# Reshaping a nanobody against FliT

The target was the protein FliT from Marinimicrobium: MSDTDTLKPLRQFHAFTEALLELARANEWQAFEAKAAERERLIEAINDNQFLIRVAEAGLADSMREEIADIQTLNDEITHLAEATKADIAAQLKQQNHQDKAIKAYKP

The starting nanobody, numbered sequentially like the target: DVQLQESGGGLVQAGGSLRLSCAASGSVFSFQSMGWWRQAPGKEREFVARILKSRLTRLADSVKGRFTISIDSAENTLALQMNRLKPEDTAVYYCFAKDDDSYWGQGTQVTVSS

Computed backbone of the complex, before any changes:
Amino acid sequence: MSDTDTLKPLRQFHAFTEALLELARANEWQAFEAKAAERERLIEAINDNQFLIRVAEAGLADSMREEIADIQTLNDEITHLAEATKADIAAQLKQQNHQDKAIKAYKP
Amino acid sequence: DVQLQESGGGLVQAGGSLRLSCAASGSVFSFQSMGWWRQAPGKEREFVARILKSRLTRLADSVKGRFTISIDSAENTLALQMNRLKPEDTAVYYCFAKDDDSYWGQGTQVTVSS
């Protein structure tokens, strides 16, 4: 049994997280939401006690911890990009609202 | 069937710098991650630095602020820039790459004298 087979749900979760980062970098937020839903379905498999026992019995606890650390690093950057995008969109709308009010005030 | 070859090791005084390189037989961009581990005599191999396919990086606490990991696309190499070296950084440094399998280089000796 290879390490890949035993860690499969976690490796899939990692692969989805990499895809989410690329979508966030590309500002593809609708595709991002669809992919995030796919990733969410793997949480049950990763939290399953039988999975965790199999990983521990295979001596792969350190490998799992390393993979989780990588996923957390990716999630932190995804969160940073999402927050920056929200702030940029809010600032853009605020500026447009001020421009609209100024234009309307000067129209006859 | 990936081959990794480290270079750039050697002897350096404390406070000095070294730059390690790792050449791969395939594209360095094809791996899920690459990194560096080290092993001092009589000790277990320990994590030093990792760079992900996304180019995000992670470093061990003991080397943060002193070491930098990067990929040189022109040379198709993984690099480790080691600054402000300390005697406790003395070890064999191993290049690591991972896709579905893990691959290790043969190692390069770094010796930091006081």

All structures and binding outcomes here were predicted computationally, not measured in an assay.

## 1. K53I

The binder's K53, in CDR2, only grazed target E18. K53I yielded a binder predicted to grip less firmly than its parent, the starting design, and was dropped. No reliable binding pose emerged, which so slight an original contact did not explain.

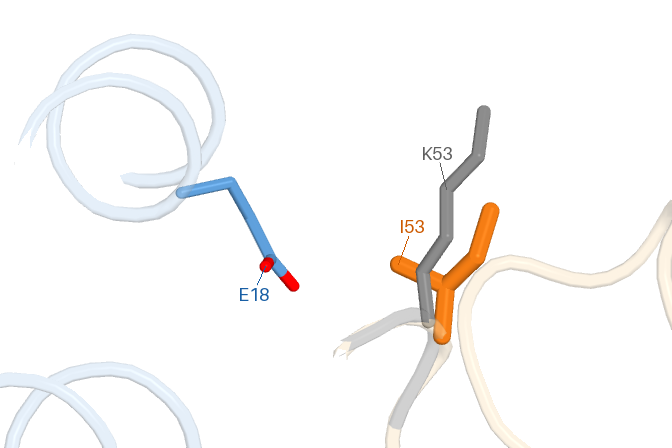
K53I beside target E18, with the old side chain gray, the new one orange and target residues blue. In every panel, a dashed line is a polar contact in that particular model; a bond that most other predictions lack is treated as absent in the text.

## 2. R50N

R50, in CDR2, formed salt bridges with target E66 and D70 and rested against D70. The R50N variant behaved as a greatly improved binder in the model and became the parent. N50 hydrogen-bonded to D70. The binder's R58 already paired with both acids, so a compact, neutral partner may have fitted better than another long cation.

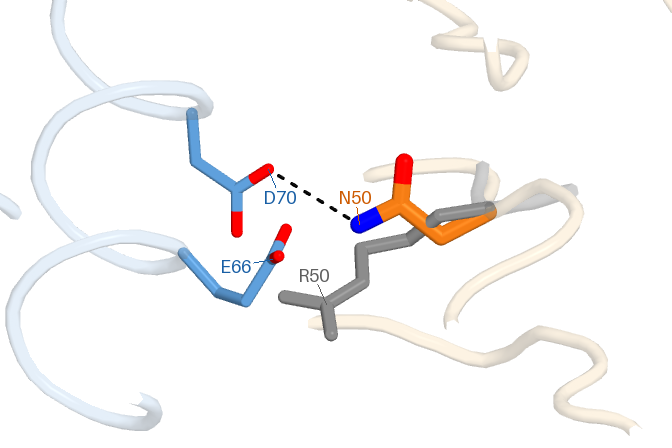
R50N with target E66 and D70.

## 3. S54R/R58K

In CDR2, S54 made a backbone hydrogen bond to target R25, while R58 bridged to E66 and D70 and leaned on A69. S54R/R58K was predicted to reduce affinity sharply and was discarded. The model could not place the binder with confidence. Arginine near R25 might be repelled, and lysine lacks arginine's broad hydrogen-bonding head, but the effects could not be separated.

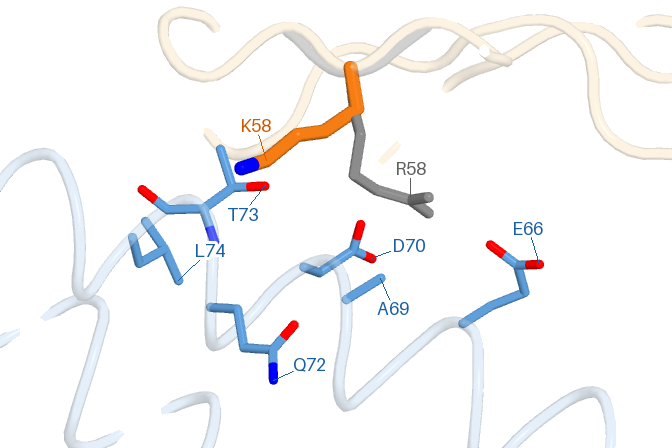
R58K laid onto the parent's pose, with target E66, A69, D70, Q72, T73 and L74.

## 4. S54I

This step changed only S54, the backbone partner of target R25. S54I strongly disfavored predicted binding, leaving the parent in place. No dependable pose was found. A backbone bond does not itself require serine, so the bulkier side chain probably crowded the site or distorted the loop.

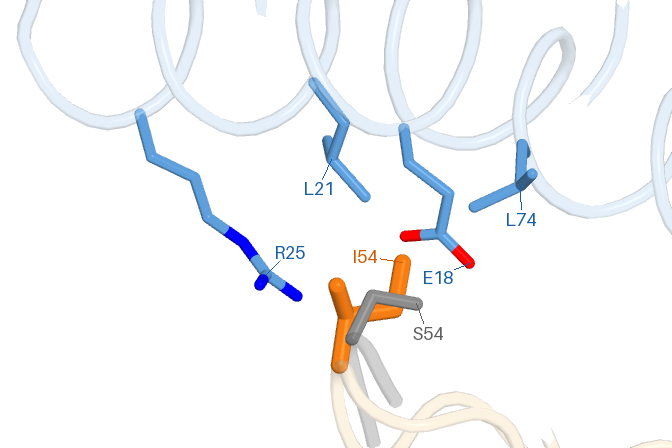
S54I laid onto the parent's pose, with target E18, L21, R25 and L74.

## 5. R58H

R58 paired with target E66 and D70 and lay against A69. With R58H, the binder was predicted to bind far less tightly, and the substitution was rejected. Its placement became uncertain. Histidine is shorter and mostly uncharged, so it probably could not sustain the salt bridges.

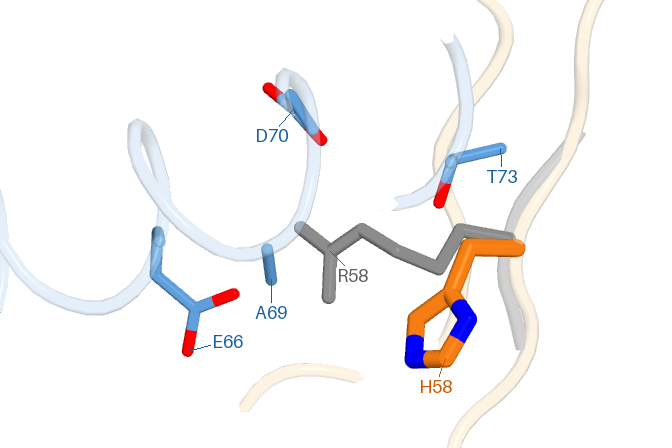
R58H laid onto the parent's pose, with target E66, A69, D70 and T73.

## 6. K53I/K98R

K53 brushed target E18, while K98, in CDR3, formed a salt bridge with E67 near the like-charged R11. K53I/K98R yielded a binder predicted to grip more firmly, and both substitutions were kept.

I53 settled against E18. R98 retained the E67 bridge, rested against R11 despite their shared charge, and hydrogen-bonded to H14. Arginine's flat head may suit this mixed patch. K53I had hurt in step 1, so its effect may depend on context, but neither substitution was tested alone on this parent.

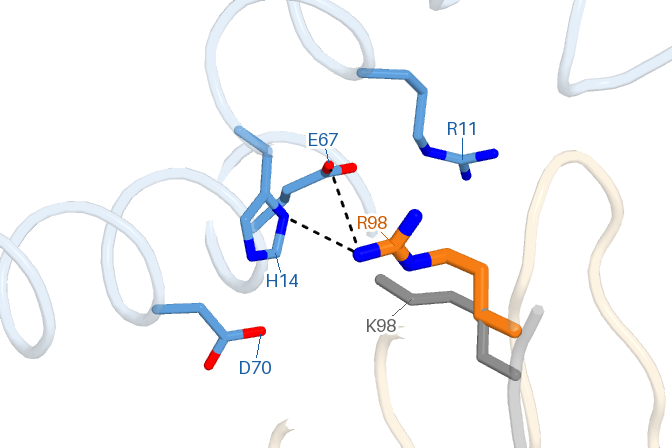
K98R with target R11, H14, E67 and D70.

## 7. S33P/D101G

S33, in CDR1, lightly touched target D70, and D101, in CDR3, skimmed S2, T4 and R11. The S33P/D101G variant behaved as a badly compromised binder in the model and was dropped.

P33 still grazed D70, but G101 made no lasting contact. The pose moved, separating the binder's L56 from target L21 and breaking R98's hydrogen bond to H14. Proline restricts a backbone and glycine loosens it, so either could have reshaped a loop.

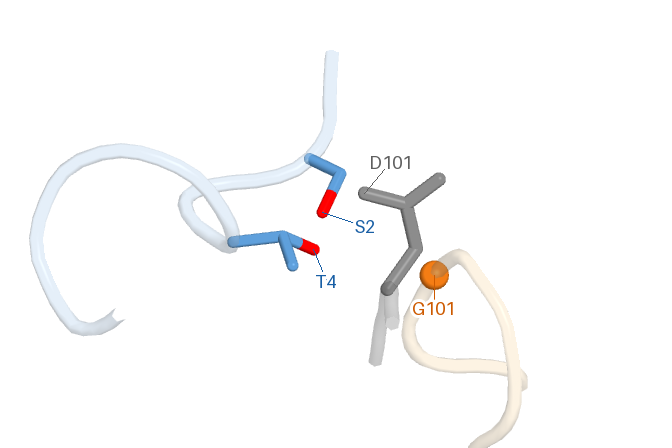
D101G with target S2 and T4.

## 8. L56V/D101R

L56, in CDR2, lay against target L21, T73, L74 and E77, while D101 skimmed S2, T4 and R11. L56V/D101R was predicted to enhance affinity and became the parent.

V56 kept only the L74 contact, R101 grazed T4, and the binder's R58 gained contact with T73. The smaller valine may have let CDR2 sit more snugly, although the gain could not be assigned to either substitution.

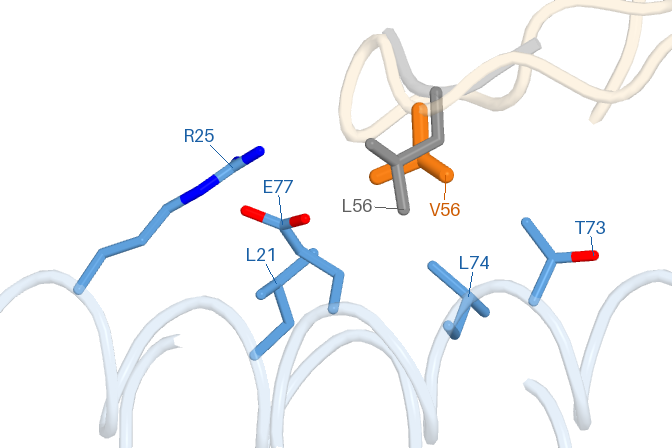
L56V with target L21, R25, T73, L74 and E77.

## 9. N50R/I53K

N50 hydrogen-bonded to target D70, and I53 rested on E18. Restoring the starting residues with N50R/I53K strongly disfavored predicted binding, so the parent stayed.

R50 regained its salt bridges to E66 and D70, while K53 found no stable partner. The binder's S33 bonded to D70, and L52 and V56 met T73. However, its framework W37 lost E66, S54 lost a hydrogen bond to E18, and V56 left L74. As in step 2, extra salt bridges apparently mattered less than the surrounding fit.

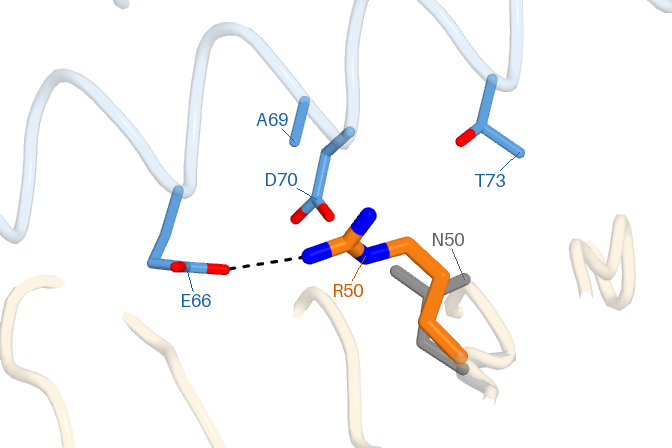
N50R with target E66, A69, D70 and T73, the parent laid onto the variant's pose.

## 10. R58G

By now R58 bridged to target E66 and D70, hydrogen-bonded to the E66 backbone, and lay across A69 and T73. With R58G, the binder was predicted to bind much less tightly, and the substitution was discarded. No trustworthy pose remained, probably because glycine offers neither charge nor a packing surface.

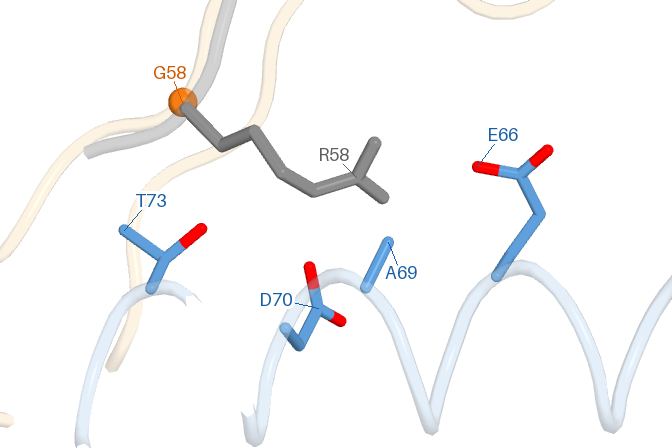
R58G laid onto the parent's pose, with target E66, A69, D70 and T73.

## 11. N50F/L52M

N50 bonded to target D70, and L52, also in CDR2, nestled against D70 and L74. N50F/L52M yielded a binder predicted to grip far less firmly and was not kept. The binding pose was uncertain. Phenylalanine cannot replace asparagine's hydrogen bond and methionine changes the packing shape, so either could have been responsible.

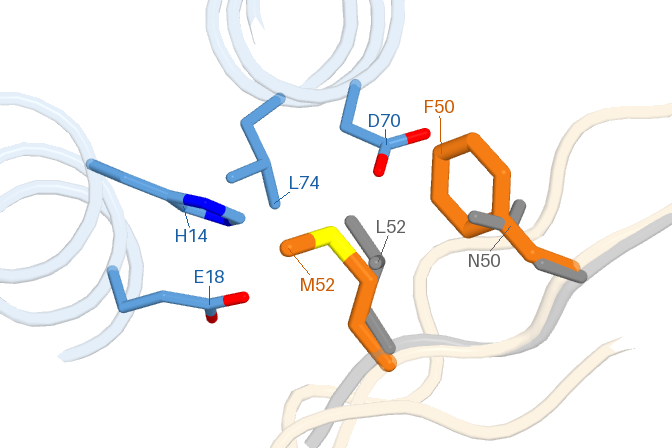
N50F/L52M laid onto the parent's pose, with target H14, E18, D70 and L74.

## 12. Q32H/L52T

Q32, in CDR1, hydrogen-bonded to target H14 and E18 and rested on H14, while L52 contacted D70 and L74. The Q32H/L52T variant behaved as a severely compromised binder in the model and was dropped. It could not be docked convincingly. Histidine may have missed glutamine's partners, or threonine may have covered L74 poorly.

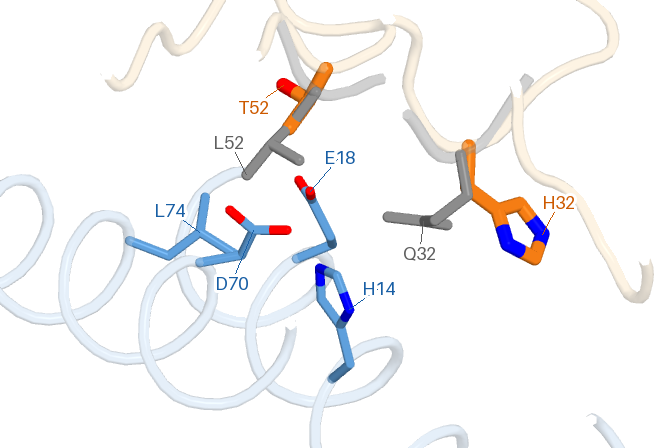
Q32H/L52T laid onto the parent's pose, with target H14, E18, D70 and L74.

## 13. L52R

This step changed only L52, which sat against target D70 and L74. L52R was predicted to reduce affinity greatly and was rejected. No reliable pose emerged. Despite the nearby acid, this spot seemed to need leucine's shape and nonpolar surface more than a positive charge.

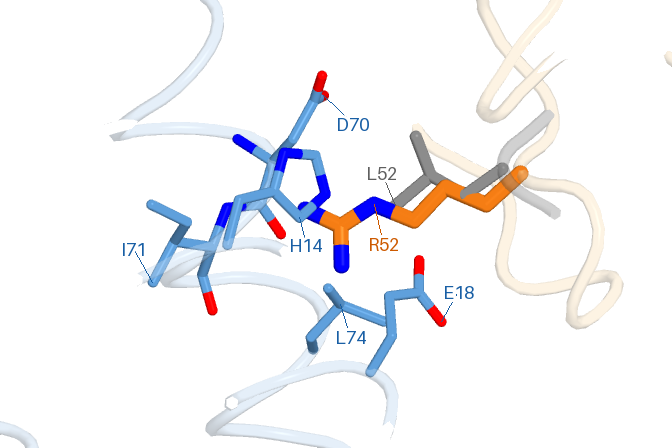
L52R laid onto the parent's pose, with target H14, E18, D70, I71 and L74.

## 14. R98K/R101H

R98 bridged to target E67 and lay against R11, while R101 only brushed T4. R98K/R101H strongly disfavored predicted binding and was set aside. The model settled on no clear pose. Position 98 was the likelier cause given its fuller contacts, though earlier parents had docked with lysine there and neither substitution was isolated.

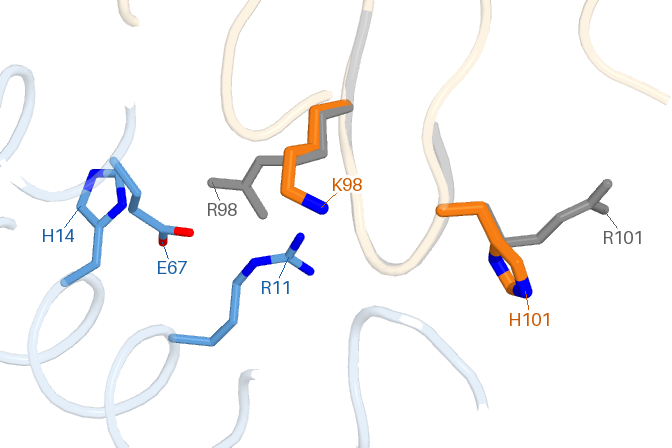
R98K/R101H laid onto the parent's pose, with target R11, H14 and E67.

## 15. I53K/R98V

I53 rested on target E18, and R98 engaged R11 and E67. With I53K/R98V, the binder was predicted to bind far less tightly, so the parent stayed. Its placement was unreliable. Valine cannot form the E67 salt bridge, but losing the I53 contact may also have mattered.

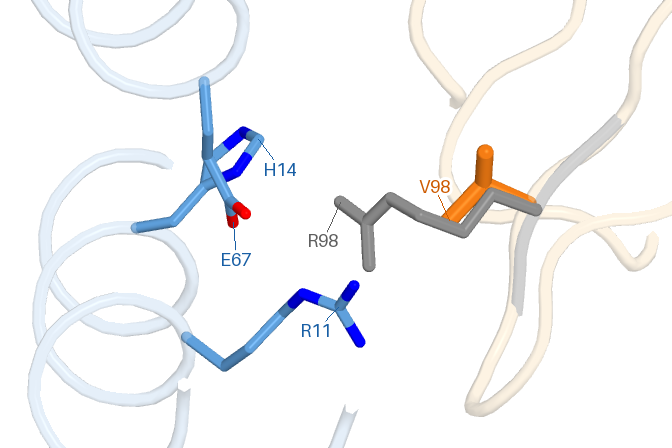
R98V laid onto the parent's pose, with target R11, H14 and E67.

## 16. L52Y/R58Y

L52 contacted target D70 and L74, while R58 spanned E66, A69, D70 and T73. L52Y/R58Y yielded a binder predicted to grip much less firmly and was discarded. No credible pose was found. The rings may have crowded the target helix, and tyrosine could not supply R58's charge.

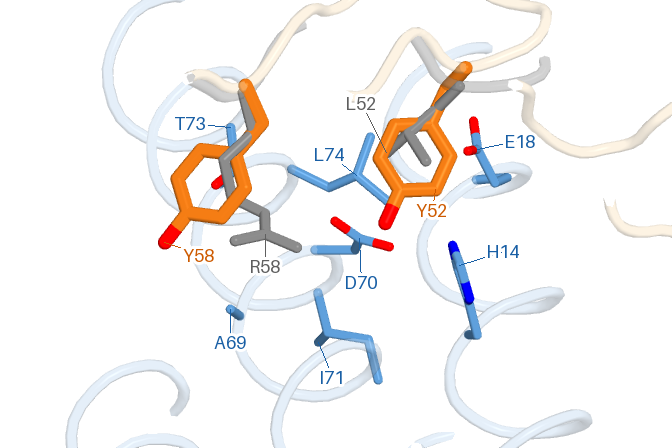
L52Y/R58Y laid onto the parent's pose, with target H14, E18, A69, D70, I71, T73 and L74.

## 17. L52F/I53T

L52 lay against target D70 and L74, and I53 against E18. The L52F/I53T variant behaved as a heavily compromised binder in the model and was dropped. Its pose was uncertain. Phenylalanine preserves nonpolar character, so shape may matter at 52, although threonine also reduced the packing surface at 53.

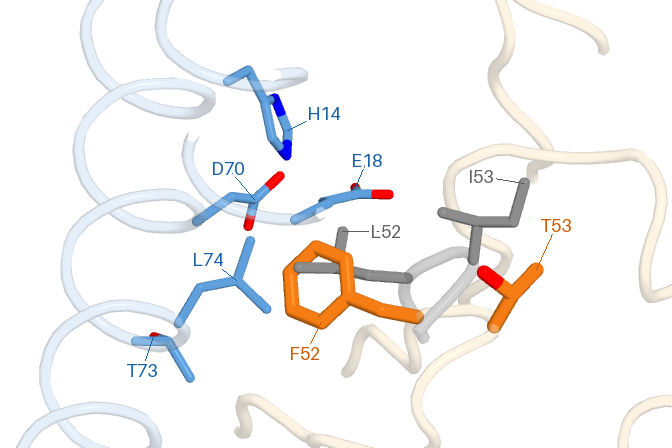
L52F/I53T with target H14, E18, D70, T73 and L74.

## 18. R101M

R101 made only glancing contact with target T4. R101M was predicted to be roughly affinity-neutral, and the parent was retained. M101 had no persistent contact with the target, suggesting that a positive charge here contributed little.

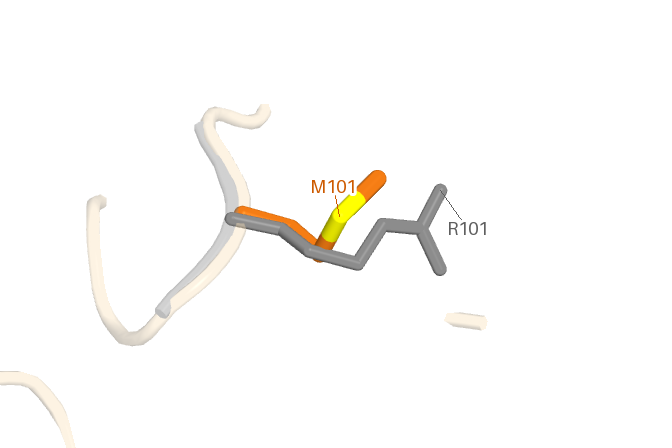
R101M, with no target residue close enough to be drawn.

## 19. I53K/R98Q

I53 leaned on target E18, while R98 bridged to E67 and rested against R11. I53K/R98Q strongly disfavored predicted binding and was rejected.

K53 only grazed E18. Q98 stayed against R11 and hydrogen-bonded to it and to E67. The binder's S54 gained a backbone bond to E18, but R58 lost T73. The new hydrogen bonds apparently did not make up for the lost salt bridge and packing, though the substitutions were not separated.

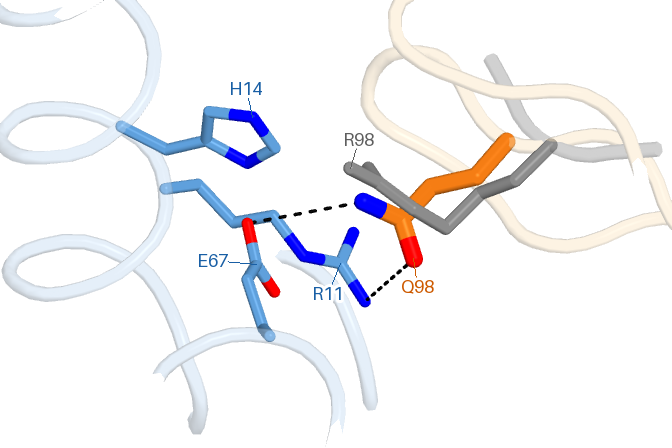
R98Q with target R11, H14 and E67.

## What this target wants

The best design came from step 8 and carried R50N/K53I/L56V/K98R/D101R. It had a confidently modelled interface and was predicted to bind far better than the starting nanobody.

Its sequence was: DVQLQESGGGLVQAGGSLRLSCAASGSVFSFQSMGWWRQAPGKEREFVANILISRVTRLADSVKGRFTISIDSAENTLALQMNRLKPEDTAVYYCFARDDRSYWGQGTQVTVSS

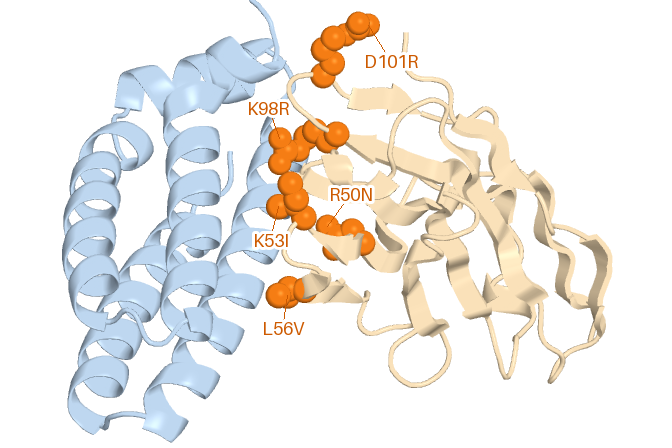
The final complex, with the target pale blue, the binder pale orange and side chains that differ from the start as orange spheres.

The predictions favored an interface centered on CDR2. Against the target's acidic E66 and D70, they preferred arginine at binder position 58 and a compact hydrogen-bonding asparagine at 50. They also favored leucine at 52 against D70 and L74, and a small serine at 54 beside E18 and R25.

Isoleucine at 53 against E18, valine at 56 against L74, and arginine at 98 between R11 and E67 were favored too, though only in paired substitutions. The binder's Q32 added hydrogen bonds to H14 and E18, W37 rested on E66, and the D100 backbone bonded to T4. Position 101 accepted arginine or methionine about equally.

The predictions argued against replacing L52 or R58, adding bulk at 50 or 54, and pairing proline at 33 with glycine at 101. They also discouraged adding a positive charge merely because an acid lay nearby: the largest predicted gain came from trading salt bridges for a hydrogen bond from a smaller side chain.